The target is intraflagellar transport protein 25 homolog from Centruroides.

Target sequence: MVTRDEEKEGLVGWAGPFSQELVVVRMQDIALSANGAQIVMVSSQHENFPANNMIDGKLNTFWSTTGLYPQSFVLALPNITTVENITFYSYNVKRLTTEKSSESEPMEFKPYAEIDLQATDGSLQKVTFGNERNEARYLRFIIETGHDHFCAVYKVQVKSRLSYTTSSSLTRNILQPLFLAQIPVWGCAS

Starting binder sequence: MLERLLRRLREVFARFPREPEGFSLEEVERKLRRAASSGSASDEDIERFLNAYIGGILSAAARQQ

In silico complex, binder last:
């Protein structure tokens, strides 16, 4: 049994010809509250099923809305980054619009994606979308309509490509401690 | 396992003097039993759906006050 999406960390190549520097590329979920992501706006929520449940890394907790469609939330990433893709786990969502902002505040949102999700017969909806060239600090998710009068969102995953070299001062001060010292097992979460 | 989940669902419905609009205990029990017997959804999927359904009930009740 192999594993999780996060075990796709891998060597991409050396920093240059004849270099002793190793370039490491890793796809990381940056939409985790443990990594500094935050829900900074939510259109409605039930107190027992708050929006933070979408970014706790679990597939058994969820955000439940108390209002009518449309329903929305804004996710603040820990820093401005290039978003590789987004995976959205839900029930009863029919049309999802996502927008992005690279501003220092959650404003000036621009289009990112529009997704139609199919109704399911008891299984969790799962869609992955996006492209590799979108920088974002904030992502706004708008559930335009649903397949039923209620919906639930279990998890939002945002993958970013992280690259660093083992000799870079930036890599040592910012990235290397996170990936080499603090992450006990790659892909353990789920 | 299904019977434990259905018992939990019935306890939630019992909190309300009448079924919240758009939610039907009989209808959802029938749906869950069908999904379980057909094998179209895993036990884990069924539990997630039930939890989301219960969340929907509670959220609708909070909205109506």
């Amino acid at each position: 049994m192999v594993t999780r999406d996060e075990e796709k960390e891998g060597l991409v190549g050396w920093a240059g010809p004849f270099s002793q520097e190793l370039v490491v590329v890793r796809m990381q979920d940056i939409a985790l509250s443990a990594n500094g992501a935050q829900i900074v706006m939510v259109s409605s929520q039930h107190e027992n099923f708050p929006a933070n449940n979408m970014i706790d890394g679990k597939l058994n907790t969820f955000w439940s809305t108390t209002g009518l469609y449309p329903q929305s939330f804004v996710l603040a990433l820990p820093n401005i980054t290039t978003v590789e893709n987004i995976t959205f786990y839900s029930y009863n969502v029919k049309r999802l619009t996502t927008e992005k902002s690279s501003e220092s505040e959650p404003m000036e949102f621009k289009p990112y994606a529009e997704i139609d999700l199919q109704a399911t017969d008891g299984s969790l909806q799962k869609v992955t979308f996006g492209n590799e060239r979108n920088e974002a600090r904030y992502l706004r998710f708008i559930i335009e309509t649903g397949h039923d009068h209620f919906c639930a969102v279990y998890k939002v995953q945002v993958k970013s490509r992280l690259s660093y070299t083992t000799s870079s001062s930036l890599t040592r001060n910012i990235l290397q401690p996170l990936f080499l010292a603090q992450i006990p097992v790659w892909g353990c979460a789920s | 396992m299904l019977e434990r989940l259905l018992r939990r669902l019935r306890e939630v419905f019992a909190r309300f003097p009448r079924e919240p609009e758009g939610f039907s205990l009989e209808e959802v029990e029938r749906k869950l039993r069908r999904a379980a017997s057909s094998g179209s959804a895993s036990d884990e999927d069924i539990e997630r759906f039930l939890n989301a359904y219960i969340g929907g009930i509670l959220s609708a009740a909070a909205r109506q006050q």

All structures and outcomes here are computed predictions, with no experimental check.

## Candidate 1: S59N

S59, in the binder's third helix, hydrogen-bonds to target S64 and rests against target H46 and T66. What happens with asparagine here?

Prediction: The modelled interaction gets weaker. No reliable bound arrangement emerges, perhaps because the longer amide cannot fit where the small hydroxyl sits. The starting binder remains the working design.

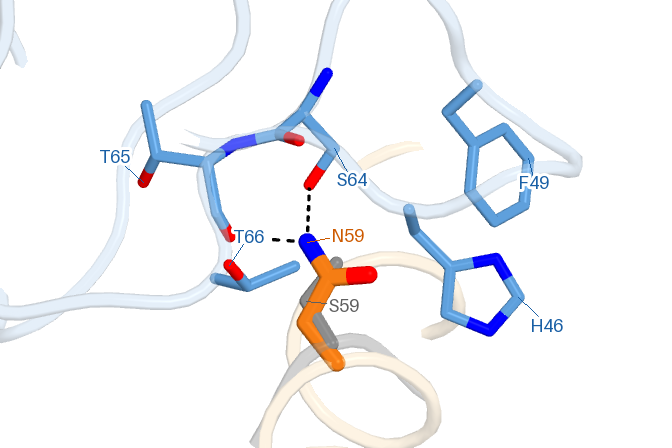
S59N beside target H46, S64 and T66, with the old side chain gray, the new one orange and target residues blue. The close-ups each come from a single predicted structure, whose polar contacts are dashed; only those that persist from model to model count as bonds in the text.

## Candidate 2: F23Y, G55M, L58A

Binder loop residue F23 lies against target H149 and F150. In helix 3, G55 makes a backbone hydrogen bond to target S64, and L58 meets target H46 and F49. How does changing all three play out?

Prediction: Predicted affinity falls sharply, and the binder cannot be placed with confidence. Methionine may crowd the interface and alanine may give up nonpolar contact, but their effects cannot be separated from that of F23Y.

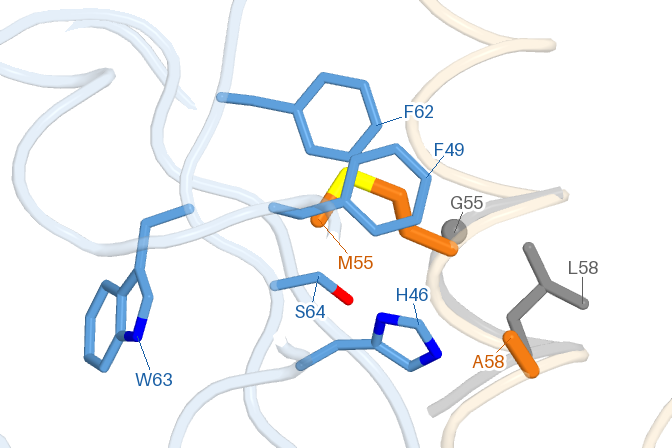
G55M and L58A, overlaid on the earlier pose, near target H46, F49 and S64.

## Candidate 3: F49Y, N51D, A62S

Along binder helix 3, F49 contacts target Y91, N51 contacts target F62, and A62 grazes target H46 and T66. What comes of adding two hydroxyls and a negative charge?

Prediction: Predicted binding is greatly improved, and this becomes the working design. Y49 stays against target Y91, D51 only brushes target F62 and Y154, and S62 brushes target H46. Binder A52 gains packing with target Y154, while S59 loses it with target H46. The helix may sit more favorably, though these modest shifts do not readily explain the gain or single out one change.

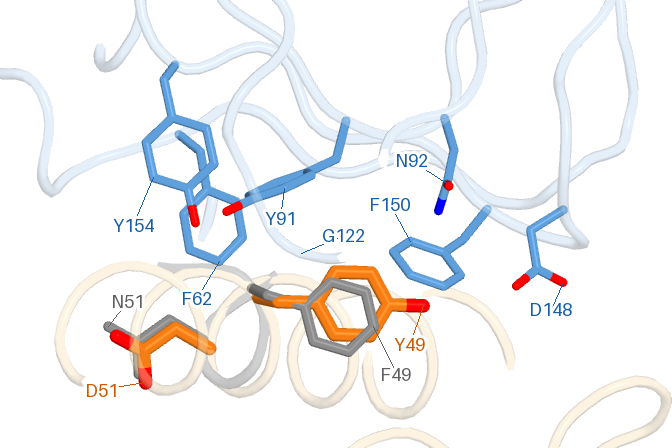
F49Y and N51D with target residues including F62, Y91 and Y154.

## Candidate 4: Y53R

The ring of binder Y53, in helix 3, leans on target F150. What does a flexible, positively charged arginine do there?

Prediction: The change is predicted to be deleterious. R53 keeps contact with target F150, both R53 and binder K31 form salt bridges with target D148, and Y49 reaches target G122. Charge pairs must compete with water, so they may not repay the loss of an aromatic ring.

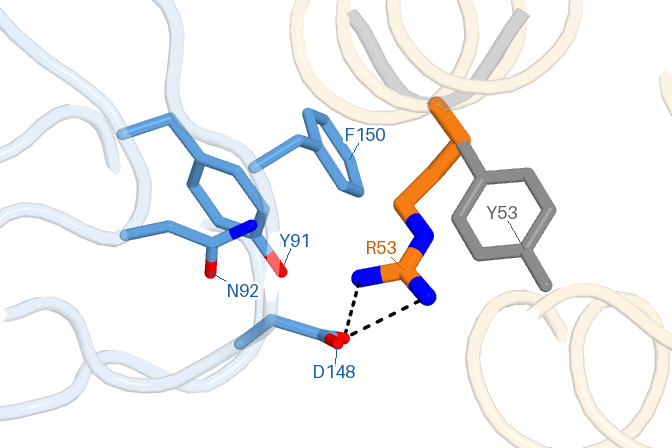
Y53R among target Y91, N92, D148 and F150.

## Candidate 5: F23Q, G55D, R63E

Binder F23 contacts target H149 and F150, the G55 backbone bonds to target S64, and R63, near the end of helix 3, lies against target T66 and L68. How does a more polar, acidic surface fare?

Prediction: The modelled interaction gets much weaker, with no dependable placement of the binder. Losing the ring, pressing a charge against the target at position 55, or reversing the charge at 63 could each contribute.

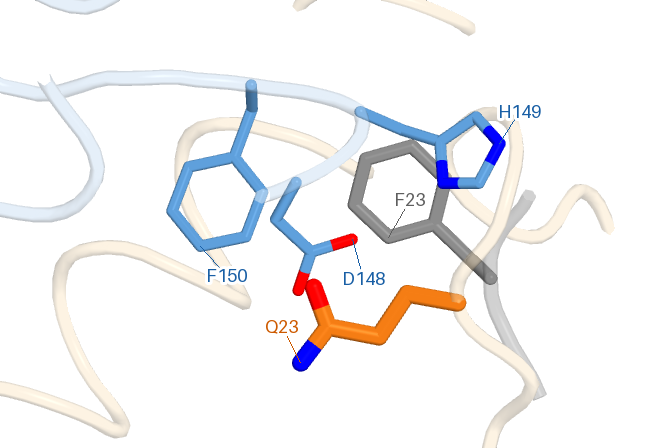
F23Q, overlaid on the earlier pose, beside target D148, H149 and F150.

## Candidate 6: E21K, F23E, R63E

Binder loop residue E21 only skims target H149, while F23 meets target H149 and F150, and R63 meets target T66 and L68. What follows from two charge reversals and an acid at position 23?

Prediction: Predicted binding is greatly reduced, and the complex becomes uncertain. Glutamate is plausibly a poor partner for the ring of target F150, although either reversal may also matter.

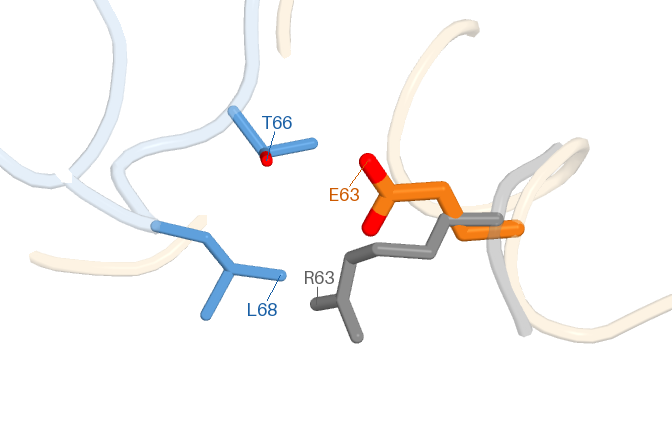
R63E, overlaid on the earlier pose, next to target T66 and L68.

## Candidate 7: L25E

Binder L25, in helix 2, makes no lasting contact with the target. What is the effect of glutamate here?

Prediction: Predicted affinity rises substantially, and L25E joins F49Y, N51D and A62S in the working design. E25 has no lasting target contact either, but binder Y49 gains packing with target G122, and S59 regains it with target H46. The benefit is presumably indirect, perhaps through the positioning of the nearby loop or the helices.

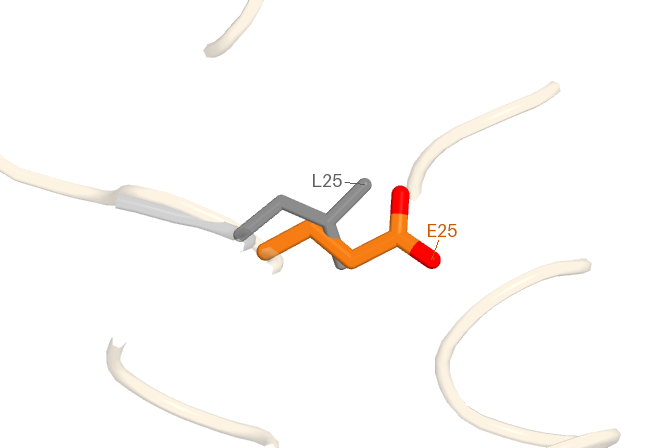
L25E, with no target residue close enough to be drawn.

## Candidate 8: R48D

Binder R48, in helix 3, hydrogen-bonds to the backbone of target L59, lies against target Y91, L124 and Y154, and bonds to Y154 through its own backbone. What happens with aspartate?

Prediction: This change is predicted to be strongly deleterious. No convincing complex forms. Aspartate probably lacks the length for that packing, and it cannot donate arginine's side-chain hydrogen bond.

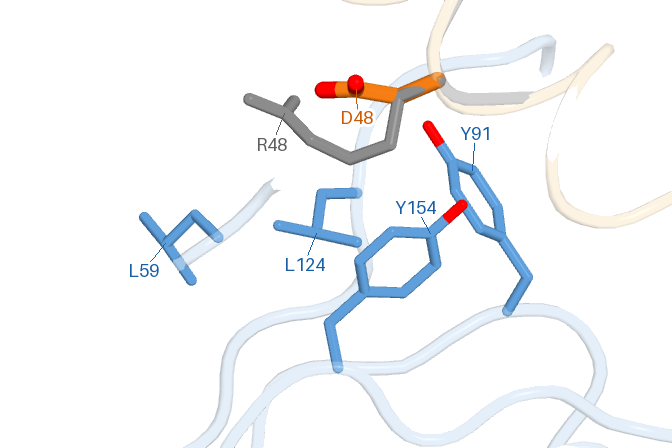
R48D, overlaid on the earlier pose, among target L59, Y91, L124 and Y154.

## Candidate 9: F23Y, R34M, G56S

Binder F23 meets target H149 and F150, R34 in helix 2 contacts target D121, and G56 in helix 3 grazes target S64 and F150. How do these modest changes in size add up?

Prediction: The modelled interaction becomes far weaker. Y23 hydrogen-bonds to target H149 but leaves F150, which S56 now touches, and M34 has no lasting target contact. The new contacts may not make up for those lost, though no change is tested alone.

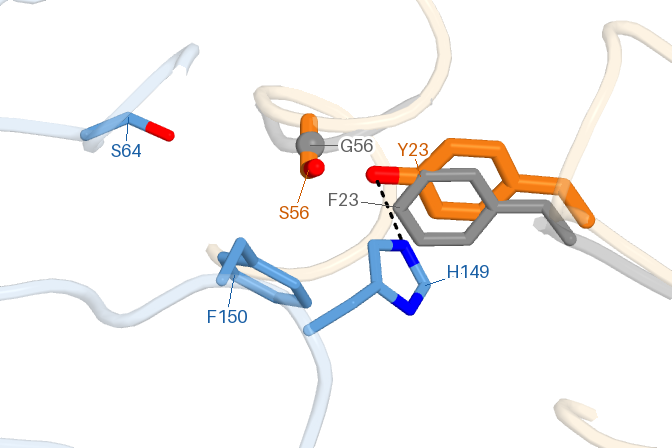
F23Y and G56S near target S64, H149 and F150.

## Candidate 10: E21P, R34L, A41E

Binder E21 brushes target H149, R34 contacts target D121, and loop residue A41 sits against target G122 and S123. What do proline, leucine and glutamate bring?

Prediction: Predicted affinity falls steeply. P21 still brushes target H149, L34 loses target D121, and E41 only skims target D121 and S123. Binder D45 loses packing with target S123, while A52 gains it with target Y91. One possible cause is a looser fit against this target loop, whose D121 may disfavor a more negative partner.

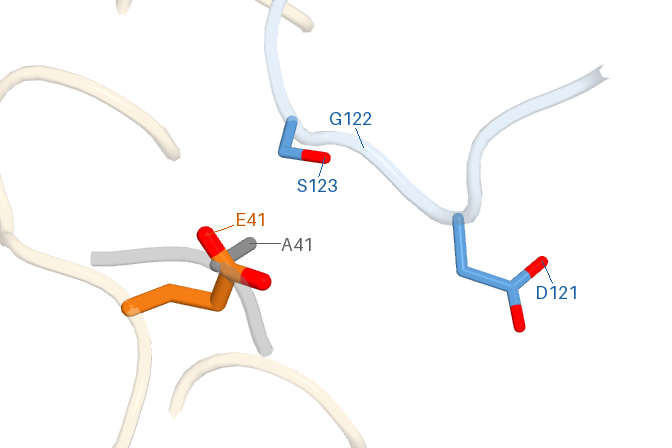
A41E beside target D121, G122 and S123.

## Candidate 11: A52F, Y53L, G55T

Binder A52 contacts target Y154. Y53 hydrogen-bonds to target N92 and D148 and leans on D148 and F150, while G55 grazes target F49, F62 and S64. What happens when bulk is redistributed along helix 3?

Prediction: Predicted binding is much reduced. F52 spreads over target Y91, N92, F150, C151 and A152, and T55 meets target F49 and F62, but L53 only brushes target F150. The tyrosine's lost interactions may outweigh the new packing, or the added bulk may fit poorly.

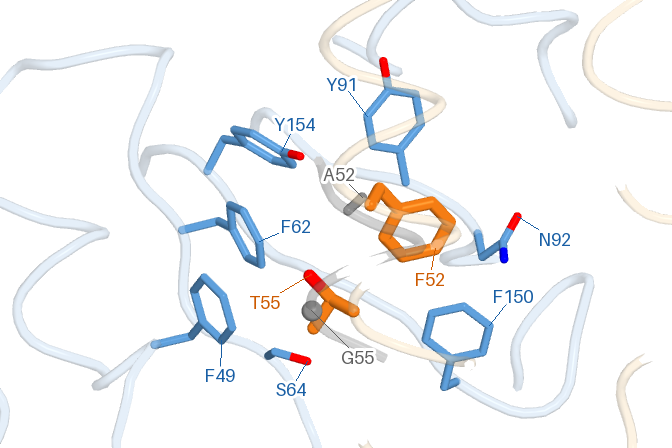
A52F and G55T with target residues including F49, F62, Y91 and F150.

## Candidate 12: L58N

Binder L58 rests on target F49. How does a polar side chain of similar size fare?

Prediction: Predicted affinity falls a long way, and the binder has no trustworthy position on the target. The amide is likely a poor substitute for leucine's nonpolar surface against an aromatic ring.

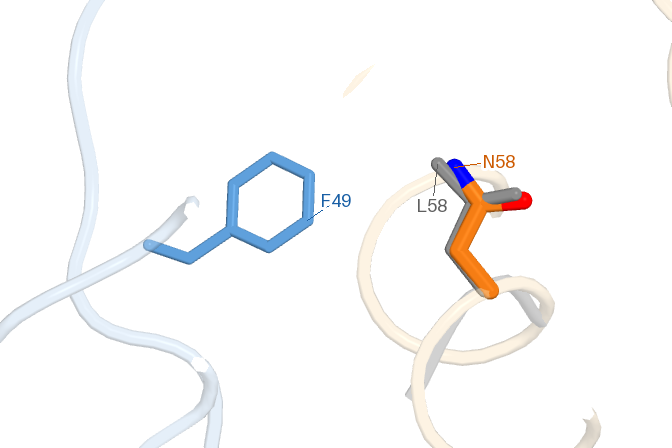
L58N, overlaid on the earlier pose, next to target F49.

## Candidate 13: L58F

What if binder L58, which touches target F49, becomes aromatic itself?

Prediction: Predicted binding is reduced, though less than with asparagine. F58 keeps contact with target F49, but binder S59 loses its packing with target H46. Shape seems to matter here as well as nonpolar character.

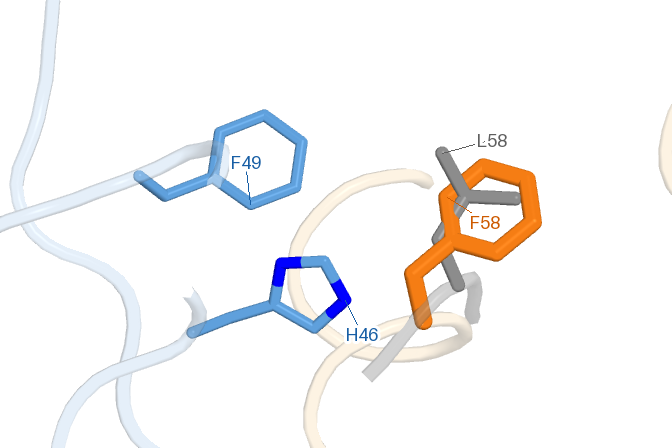
L58F near target H46 and F49.

## Candidate 14: Y49H

Binder Y49 lies against target Y91 and G122. What does histidine's smaller ring do?

Prediction: The change is predicted to be roughly neutral, and the working design keeps Y49. H49 holds both contacts, although binder R63 loses packing with target T66. Either flat ring appears able to fill this spot.

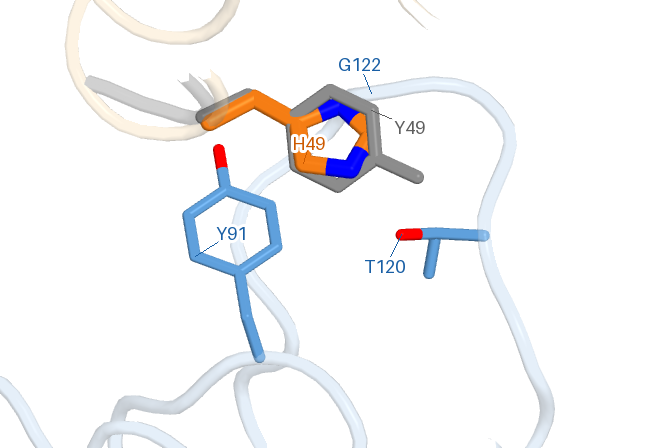
Y49H beside target Y91, T120 and G122.

## Candidate 15: F23W

Binder F23 spans target H149 and F150. What is the effect of tryptophan's larger ring system?

Prediction: The modelled interaction gets considerably weaker. W23 keeps target H149 but loses F150, and binder R63 loses packing with target T66. Since that last loss also accompanies the neutral Y49H, a poor fit against target F150 is the likelier cause.

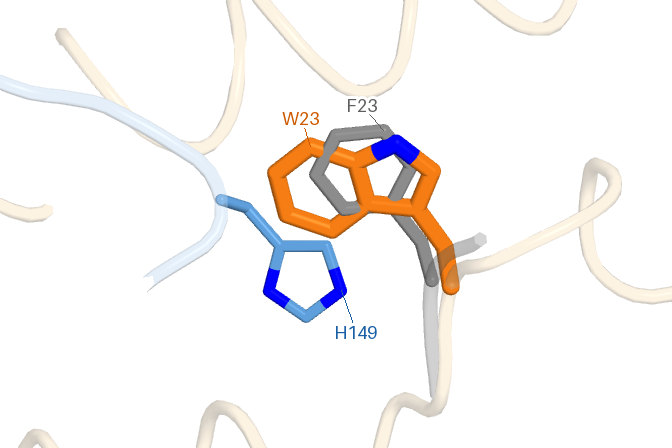
F23W near target H149, with the old binder overlaid on the new pose.

## Candidate 16: F23Y, R48M, Y53K

Binder F23 contacts target H149 and F150; R48 engages target L59, Y91, L124 and Y154; and Y53 engages target N92, D148 and F150. What happens when all three change?

Prediction: Together the changes are predicted to be highly deleterious, leaving no reliable bound structure. Methionine cannot make arginine's side-chain hydrogen bond and lysine lacks tyrosine's ring, so several losses may combine.

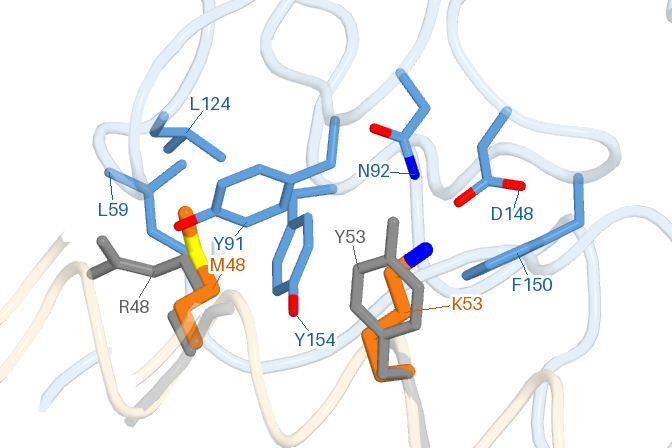
R48M and Y53K, overlaid on the earlier pose, near target L59, Y91, D148, F150 and Y154.

## Candidate 17: E21S, Y49N, R63H

Binder E21 skims target H149, Y49 meets target Y91 and G122, and R63 touches target T66 and hydrogen-bonds to its backbone. How do three smaller polar residues compare?

Prediction: Predicted binding is sharply reduced. S21 and N49 keep the old contacts, and N49 adds a backbone hydrogen bond to target Y91. H63 touches target T66 without the hydrogen bond. That loss or the missing ring at position 49 may contribute, but the contacts do not explain so large a drop.

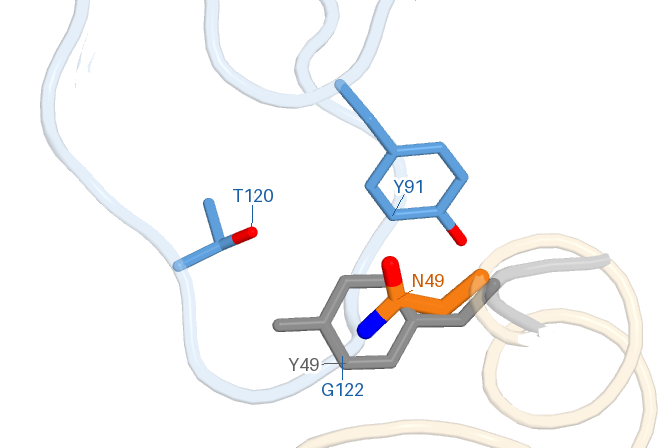
Y49N beside target Y91, T120 and G122.

## Candidate 18: G56P

Binder G56, within helix 3, lightly touches target S64 and F150. What follows when flexible glycine becomes rigid proline?

Prediction: Predicted affinity falls markedly. The binder adopts a different pose, with P56 against target L59, L124 and Y154. Proline lacks the backbone NH that a helix uses for hydrogen bonding, so it probably distorts the main binding helix.

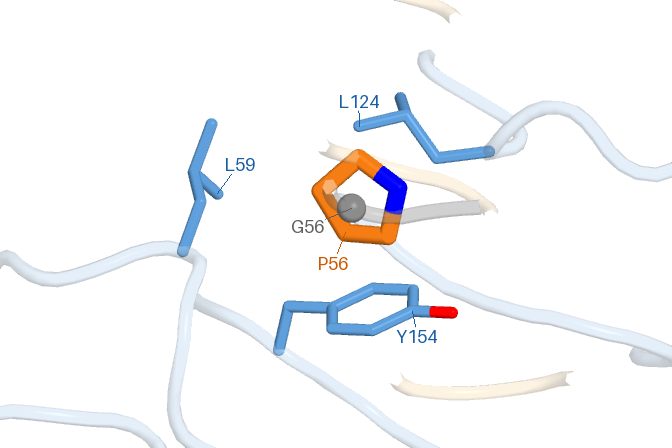
G56P near target L59, L124 and Y154, with the old binder overlaid on the new pose.

## What the predictions favor

The best design overall is candidate 7, which carries L25E, F49Y, N51D and A62S. Its modelled interface is confident, and its predicted binding is greatly improved over the start.

Final binder sequence: MLERLLRRLREVFARFPREPEGFSEEEVERKLRRAASSGSASDEDIERYLDAYIGGILSAASRQQ

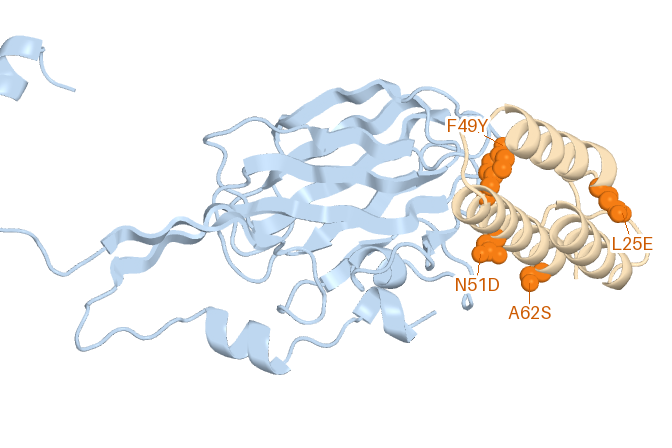
The final complex, with the target pale blue, the binder pale orange and side chains that differ from the start as orange spheres.

Binder helix 3 carries most of the interface. The predictions favor a long hydrogen-bond donor, arginine, at position 48, lying against target Y91, L124 and Y154 and reaching the L59 backbone. They favor tyrosine at 53 against target N92, D148 and F150, and nonpolar leucine at 58 against target F49. Position 49 accepts tyrosine or histidine beside target Y91, while 59 does better with small serine than with asparagine. In the binder loop, phenylalanine at 23 suits target H149 and F150 better than any replacement tried, though only tryptophan is tested alone. Away from the interface, glutamate is favored at 25.

Evidence for the binder's R34, A41, D51, A52, G55, S62 and R63 comes only from combined changes, so keeping them is a more tentative preference. The predictions disfavor aspartate at 48, arginine at 53, asparagine or a bulkier ring at 58, tryptophan at 23 and proline at 56. Extra salt bridges or packing do not by themselves raise predicted affinity when the existing fit is given up to make them.